# Mutating a minibinder against a DYW domain-containing protein

The starting design is an 87-residue minibinder modelled against a DYW domain-containing protein from vascular plants. All structures and binding outcomes here come from computation, and none has been measured.

Target sequence: MAEKAAESLIELQPENGGHYVLLSNIYAKAGKWKEVAKVRDMMTGRKLKKIPGWTCIEVDNKNHKFSVGDYTHYMSKEIYEELKCLREKFEVAGYIPDTNFVLHDIEEELKLELIYTHSEKLAIAFGLIGTPEGMPIRITKNLRVCGDCHTFIRFVSLAENRVNVVRDANRFHHFKDGACSCTDYW

Starting binder sequence: MRELINEFTALLQETQDLMNEFGLQPFSPPFMHIKVSYYRAARRGLVNRESLKEFLRELIDYIEKNFGEYKEFREVAEKLREVLERV

Folding the sequences together gives this model.
């Protein structure tokens, strides 16, 4: 199911490097290493207009890098368990994932799965489980943070009582108590 | 009980700080798993007397097995045993 969604995204936006990384990570999770190699060959043979996104977080003086749908981290199981818990908690608090950042030609359930595997969310979840209560979470993204992830990180700042500092391609965002320093203009 | 929890949290962080200071990268899954299990339980208010004993024993065992040759780590293990005796 996730494979079909990622393939559809590539058909609609073949110049978007993020879709190829997503498909590669889906195949890697399934152990389909021949397919991983094929996806990497496709990326190498194409001029991508939109480079793949990644998010980095420093925990215990070590950098941890995530891409969309990334299952390669040694704490991946715990990270995704935390995201599930956060999703349930935030939906009760009024967070509605904005699936308009995912193309409309796939099922809504698959859109939700894809948007919850964005690199920003993975990095934040790792910060929550890997650091003490009250410690600021600091992440760096190579691209502009997406609108849904921006909203998600605001909810984390309120619900988990964390200061979140996000440097993206354009600026720093400081999230505290459910608000961002950018006043939602980034 | 809260004071004992705070003492464990401080000693857990001291262990990480020592690893950083000595250039001992804690890429070991057992140490990160101890930290993640503890921080998740603490965030949820689920650390009780029995689970605190388990966290203490796990951290003591980890330190002695992996860093028993370092005086500074042995001192942290001694402090952890003193906390364990009071739980």
């Amino acid at each position: 199911m996730a494979e079909k969604a990622a393939e559809s995204l590539i058909e609609l936006q073949p110049e978007n490097g993020g879709h190829y990384v997503l498909l590669s990570n889906i195949y890697a999770k399934a152990g389909k290493w021949k397919e991983v190699a094929k996806v990497r060959d496709m990326m190498t043979g194409r001029k991508l207009k939109k480079i793949p996104g990644w998010t980095c977080i420093e925990v215990d003086n070590k950098n941890h890098k995530f891409s969309v749908g990334d299952y390669t981290h040694y704490m991946s199981k715990e990270i995704y368990e935390e995201l599930k818990c956060l999703r349930e908690k935030f939906e009760v608090a009024g967070y509605i994932p904005d699936t308009n950042f995912v193309l409309h030609d796939i099922e809504e359930e698959l859109k939700l799965e894809l948007i919850y595997t964005h690199s920003e969310k993975l990095a934040i979840a790792f910060g929550l489980i890997g650091t003490p209560e009250g410690m600021p979470i600091r992440i760096t993204k190579n691209l502009r943070v997406c609108g849904d992830c921006h909203t998600f990180i605001r909810f984390v700042s309120l619900a988990e009582n964390r200061v979140n500092v996000v440097r993206d391609a354009n600026r720093f965002h400081h999230f505290k108590d459910g608000a961002c320093s950018c006043t939602d203009y980034w | 009980m809260r004071e004992l929890i705070n003492e464990f949290t401080a000693l857990l962080q001291e262990t990480q700080d020592l690893m950083n200071e000595f250039g001992l990268q804690p890429f070991s899954p057992p140490f990160m798993h101890i930290k993640v299990s503890y921080y998740r339980a603490a965030r949820r208010g689920l650390v009780n007397r029995e689970s605190l004993k388990e966290f203490l024993r796990e951290l003591i065992d980890y330190i002695e097995k992996n860093f028993g040759e370092y005086k500074e780590f042995r001192e942290v293990a001694e402090k952890l045993r003193e906390v364990l005796e009071r739980v």

The binder meets the target mainly through its second helix. Binder M32, H33 and V36 rest on target M75, with M32 also reaching Y74 and F126, and V36 reaching E78 and I129. Binder Y39 lies along target I129 to P132. Salt bridges link binder K35 to target D60, and binder R40, R43 and R44 to the acidic group of target E81, E82 and E160. From the first helix, binder Q16 leans on target D60.

Each mutant is built on the current lead, the best design so far, and compared with it. Mutated residues always belong to the binder, and their contact partners to the target.

## Q16->K, Y39->M and A42->Y

Q16 rests on D60, Y39 covers I129 to P132, and A42 grazes E133. The triple mutant is predicted to be a much weaker binder and is dropped. It has no reliable bound position. Losing the broad ring at 39 or crowding position 42 could contribute, but the mutations cannot be separated.

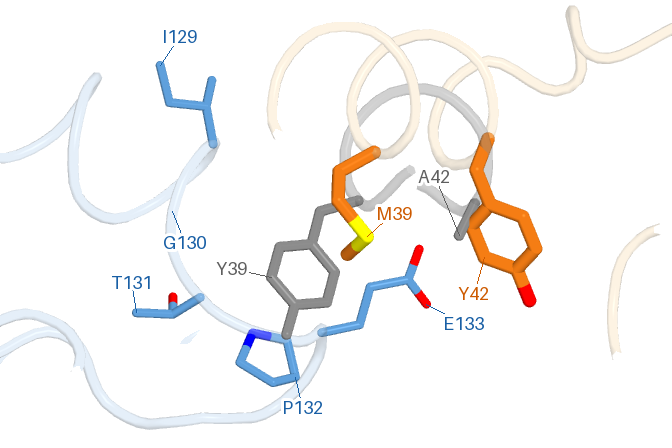
Y39->M and A42->Y beside target I129 to E133, with old side chains gray, new ones orange and target residues blue. Throughout, dashed lines are the polar contacts of just the one model drawn; the discussion ignores those that don't recur across predictions.

## P29->E

P29, in the second helix, has no lasting contact with the target. The mutation greatly improves predicted binding, and the mutant becomes the current lead. E29 forms a salt bridge with K62 and lies against Y74. The gain plausibly comes from a long, polar side chain reaching both, and removing proline may also favor the helix.

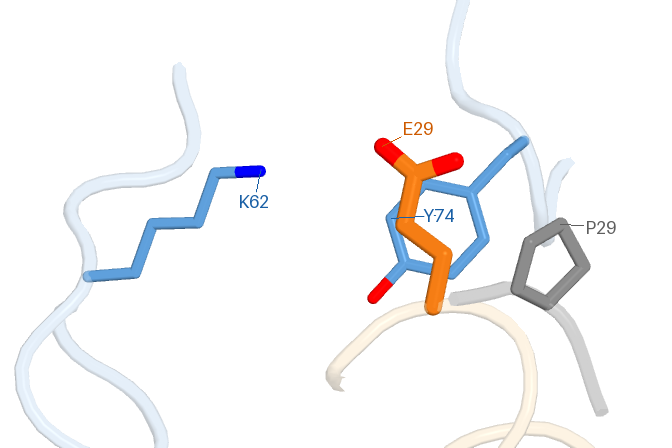
P29->E with target K62 and Y74.

## M32->L, H33->N and A42->Q

M32 sits against Y74, M75 and F126, H33 against M75, and A42 just reaches E133. Modelled binding deteriorates sharply versus the current lead, which stays. No trustworthy complex emerges. Shorter side chains at 32 and 33 may cover this hydrophobic patch poorly, though A42->Q could share responsibility.

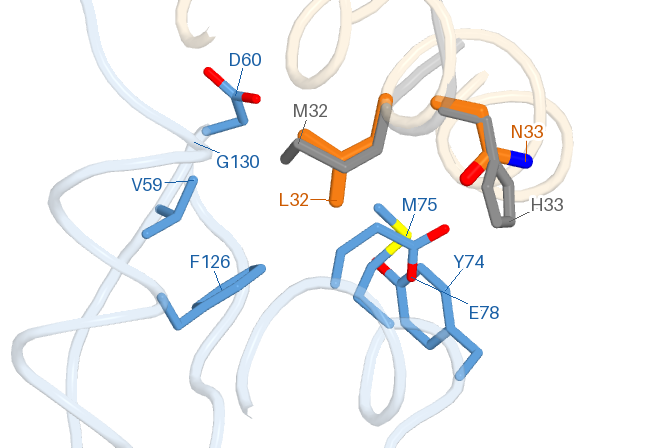
M32->L and H33->N near target Y74, M75 and F126.

## R43->K

R43 pairs with E82 and E160 and leans on E133. The mutation leaves predicted binding essentially unchanged and is not kept. K43 preserves the salt bridges, suggesting that positive charge matters more than arginine's particular shape. The E133 contact disappears, as do those of binder R40 with E82 and I129, at no evident net cost.

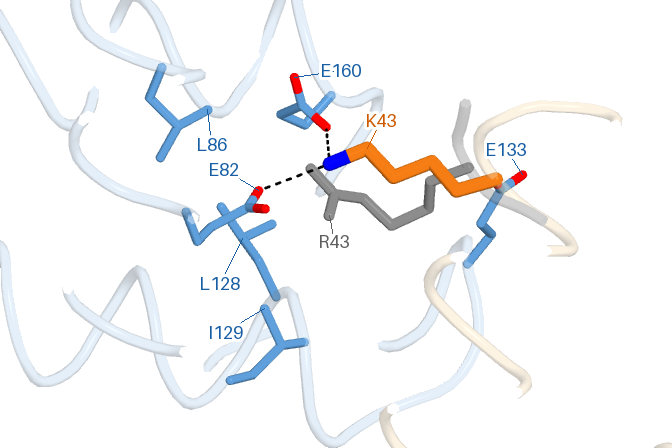
R43->K among target E82, E133 and E160.

## E29->L

E29 engages K62 and Y74. Introduced into the current lead, leucine produces a large loss in computed binding and is discarded. L29 only brushes Y74 and cannot pair with K62, while binder R43 now sits near the like-charged target R162. A branched, nonpolar side chain seems a poor substitute for a long, polar one here.

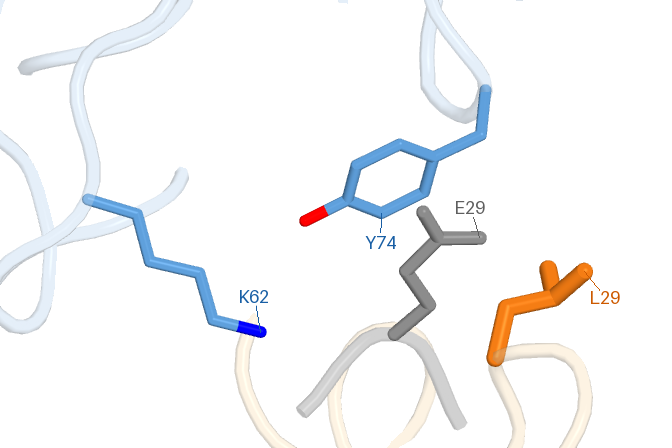
E29->L with target K62 and Y74.

## N20->T

N20, in the first helix, lightly touches D60 and N61. This mutant is expected to be a far weaker binder, so asparagine stays. T20 retains only the faint N61 contact. So small a contact change does not explain the size of the loss.

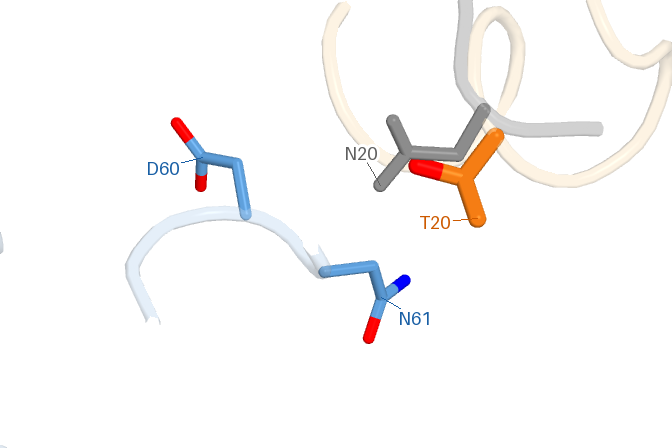
N20->T beside target D60 and N61.

## E29->D, Y39->D and R40->G

E29 contacts K62 and Y74, Y39 covers I129 to P132, and R40 pairs with E81 and E82 while resting on I129. The combination severely weakens predicted binding and is set aside. Its placement is uncertain. Removing a positive charge and adding a negative one near an acidic surface probably hurts, and glycine may loosen the helix.

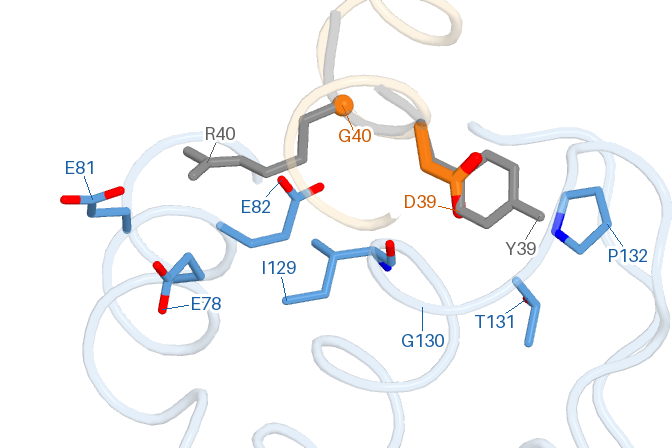
Y39->D and R40->G, laid onto the earlier design's pose, near target E81, E82 and I129 to P132.

## P26->E, H33->Y and E69->K

H33 rests on M75, whereas P26 in the second helix and E69 in a loop make no sustained target contact. Computed binding improves, and all three mutations pass into the current lead. Y33 lies against Y74 and M75 and hydrogen-bonds to the Y74 backbone. Its larger, hydroxyl-bearing ring is a plausible source of the gain, although E26 and K69, still without steady contacts, may act indirectly.

In this lead, binder E29 keeps Y74 but no longer pairs with K62, and binder R43 lies close to target R162.

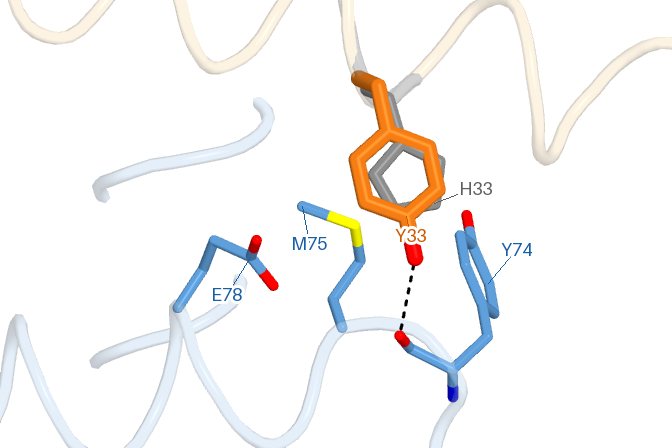
H33->Y with target Y74, M75 and E78.

## Q16->S, E29->G and R43->M

Q16 leans on D60, E29 on Y74, and R43 pairs with E82 and E160. Together the mutations greatly weaken modelled binding to the target, and none is retained. No dependable pose is found. Methionine cannot form salt bridges, and serine and glycine offer less reach, so several losses may combine.

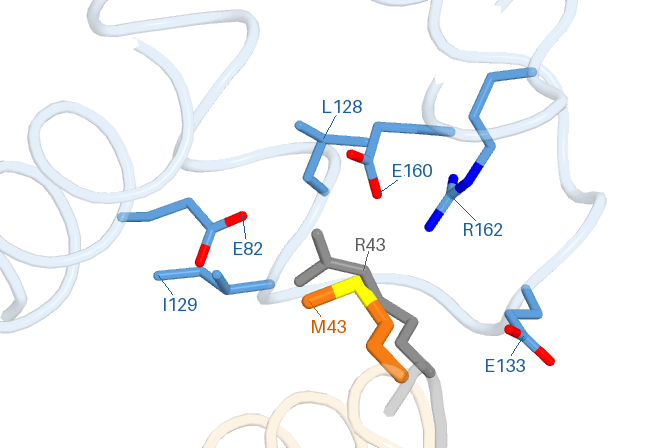
R43->M near target E82, E160 and R162.

## V36->R, R40->A and R43->I

V36 nestles against M75 and I129, while R40 and R43 pair with the acidic group. In the current lead, these mutations produce a steep loss in predicted binding and are rejected. The complex cannot be placed with confidence. The pattern is probably inverted, with charge facing hydrophobic residues and nonpolar side chains facing glutamates.

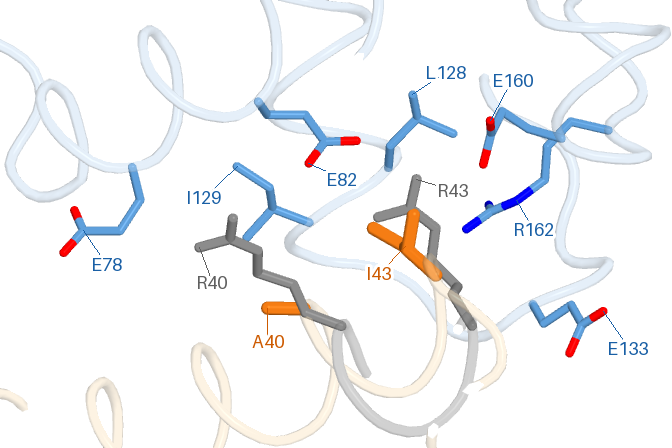
R43->I and R40->A near target E82, I129 and E160.

## E29->K

E29 now rests only on Y74. The mutant is predicted to be about as effective a binder as the current lead, which keeps glutamate. K29 also lies against Y74. With the K62 salt bridge already absent, a long side chain with a polar tip appears sufficient, whichever its charge.

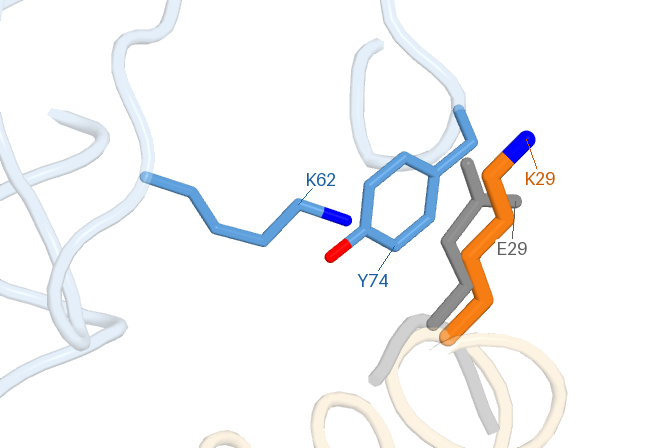
E29->K with target K62 and Y74.

## Q13->H, E29->D and R43->Y

Q13, in the first helix, skims D60 and P132, E29 touches Y74, and R43 pairs with E82 and E160. The set strongly weakens computed binding and is not carried forward. The binding arrangement is unresolved. Tyrosine lacks the charge at 43, and aspartate may be too short at 29, but neither effect is isolated.

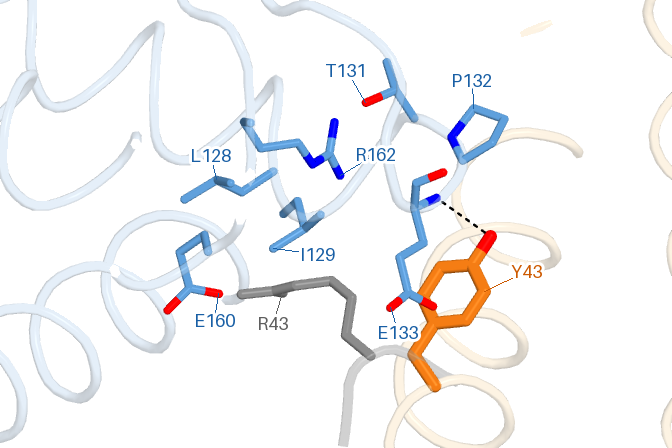
R43->Y near target E133, E160 and R162.

## K35->N, Y39->F and R43->S

K35 pairs with D60, Y39 covers G130 to P132, and R43 pairs with E82 and E160. Predicted binding falls far below that of the current lead, which stands. No credible pose results. The lost positive charges seem likelier causes than the missing hydroxyl at 39, although phenylalanine is not tested alone.

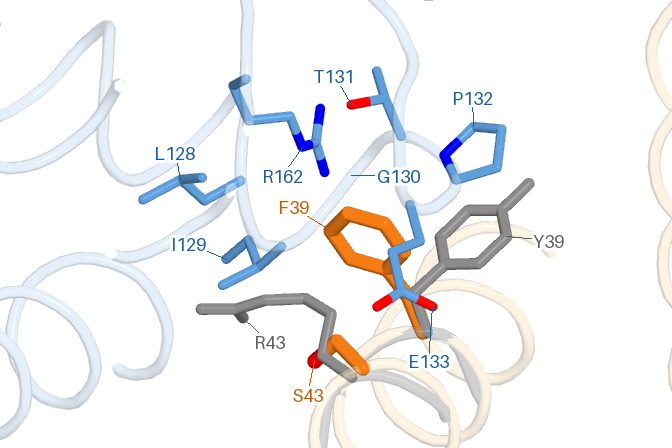
Y39->F and R43->S, laid onto the earlier design's pose, near target G130 to E133 and R162.

## T9->W, Q16->R and R43->H

In the first helix, T9 grazes P132 and Q16 rests on D60, while R43 in the second pairs with E82 and E160. The mutations substantially weaken expected binding to the target and are dropped. W9 settles on P132 and R16 gains a salt bridge with D60, but H43 merely brushes E133. The new contacts apparently fail to offset losing the salt bridges at 43, as histidine is shorter and mostly neutral.

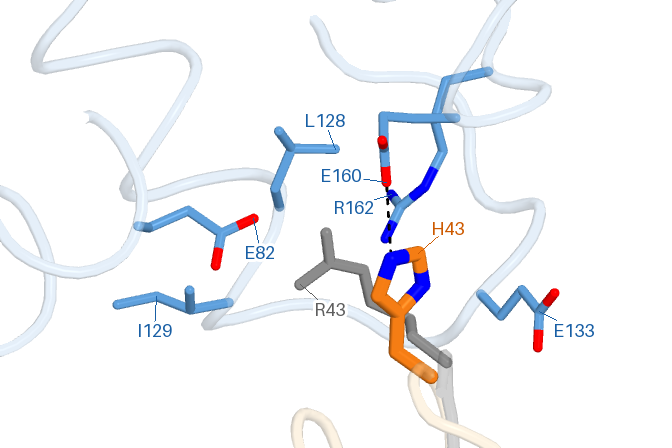
R43->H near target E82, E133 and E160.

## N20->Y, E29->D and R43->W

N20 lies against N61, E29 against Y74, and R43 pairs with E82 and E160. Introduced into the current lead, the set produces a large modelled loss in binding and is discarded. Its docking is unreliable. Bulky, uncharged rings may fit these polar surroundings poorly, and shortening residue 29 could add to the loss.

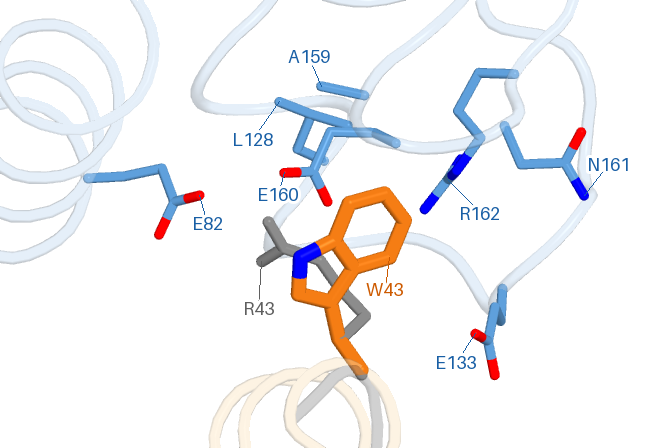
R43->W, laid onto the earlier design's pose, near target E82, E160 and R162.

## Y39->K, A42->S and R43->Q

Y39 covers G130 to P132, A42 grazes E133, and R43 pairs with E82 and E160. This mutant is predicted to be a much weaker binder and is not kept. K39 hydrogen-bonds to the backbone of L128 and T131 but approaches the positive R162. Q43 hydrogen-bonds to E133, S42 makes no steady contact, and binder R40 gains E78 while leaving I129. Hydrogen bonds seem insufficient to replace the ring packing and salt bridges.

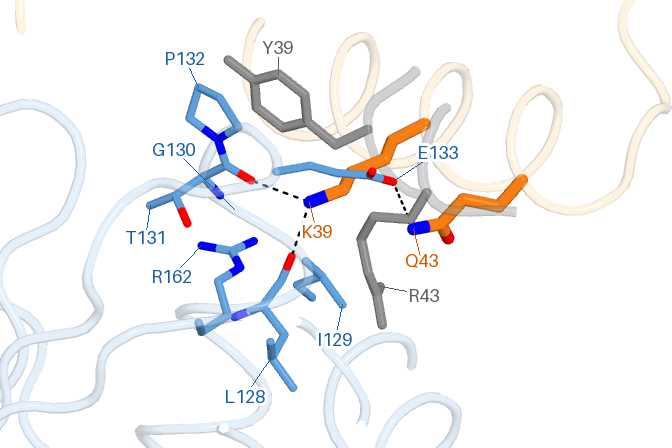
Y39->K and R43->Q near target L128 to E133 and R162.

## Q25->D, S28->D and A42->V

Along the second helix, Q25 has no lasting target contact, S28 brushes Y74, and A42 grazes E133. The combination improves predicted binding and becomes the current lead. D25 and D28 each form a salt bridge with K62, V42 rests against E133, and binder N20 gains a hydrogen bond to the D60 backbone. Renewed charge pairing with K62 and a fuller contact at 42 may both help, but their shares are unknown.

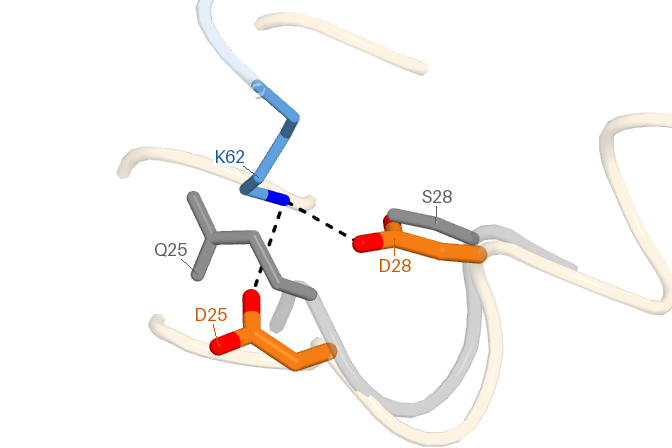
S28->D and Q25->D with target K62.

## The resulting design

The best design overall carries Q25->D, P26->E, S28->D, P29->E, H33->Y, A42->V and E69->K. It is predicted to bind far better than the start, with a confidently modelled interface.

Final binder sequence: MRELINEFTALLQETQDLMNEFGLDEFDEPFMYIKVSYYRAVRRGLVNRESLKEFLRELIDYIEKNFGKYKEFREVAEKLREVLERV

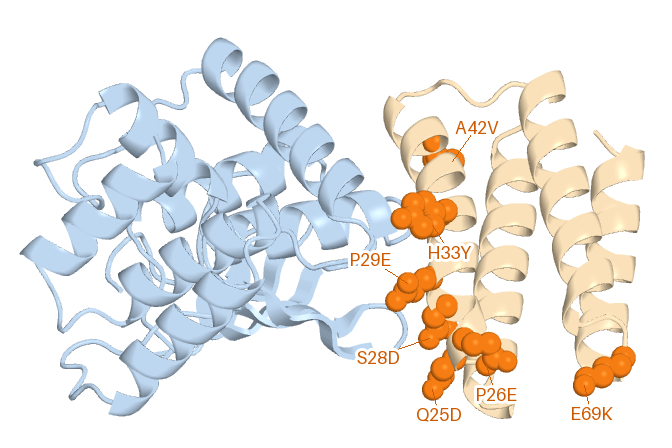
The whole final complex, with the target pale blue, the binder pale orange and side chains that differ from the start as orange spheres.

## What the target wants from a binder

The predictions favor a helix with a hydrophobic middle and oppositely charged ends. Binder M32, Y33 and V36 cover the target patch of Y74, M75, F126 and I129, with Y33 also bonding to the backbone. Binder Y39 covers target G130 to P132, and V42 meets target E133.

At one end, the models favor acidic binder residues at 25 and 28 facing target K62, and a long, polar residue at 29 against target Y74. Nearby, binder K35 and N20 engage target D60. At the other end, they favor positive charge at binder 40 and 43, facing target E81, E82 and E160, with arginine or lysine serving at 43.

The predictions disfavor leucine at binder 29 and threonine at 20, each tested alone. Every mutant lacking positive charge at 43 or replacing Y39 also fares much worse in the models, though always alongside other mutations, so the case for keeping those features is consistent but indirect.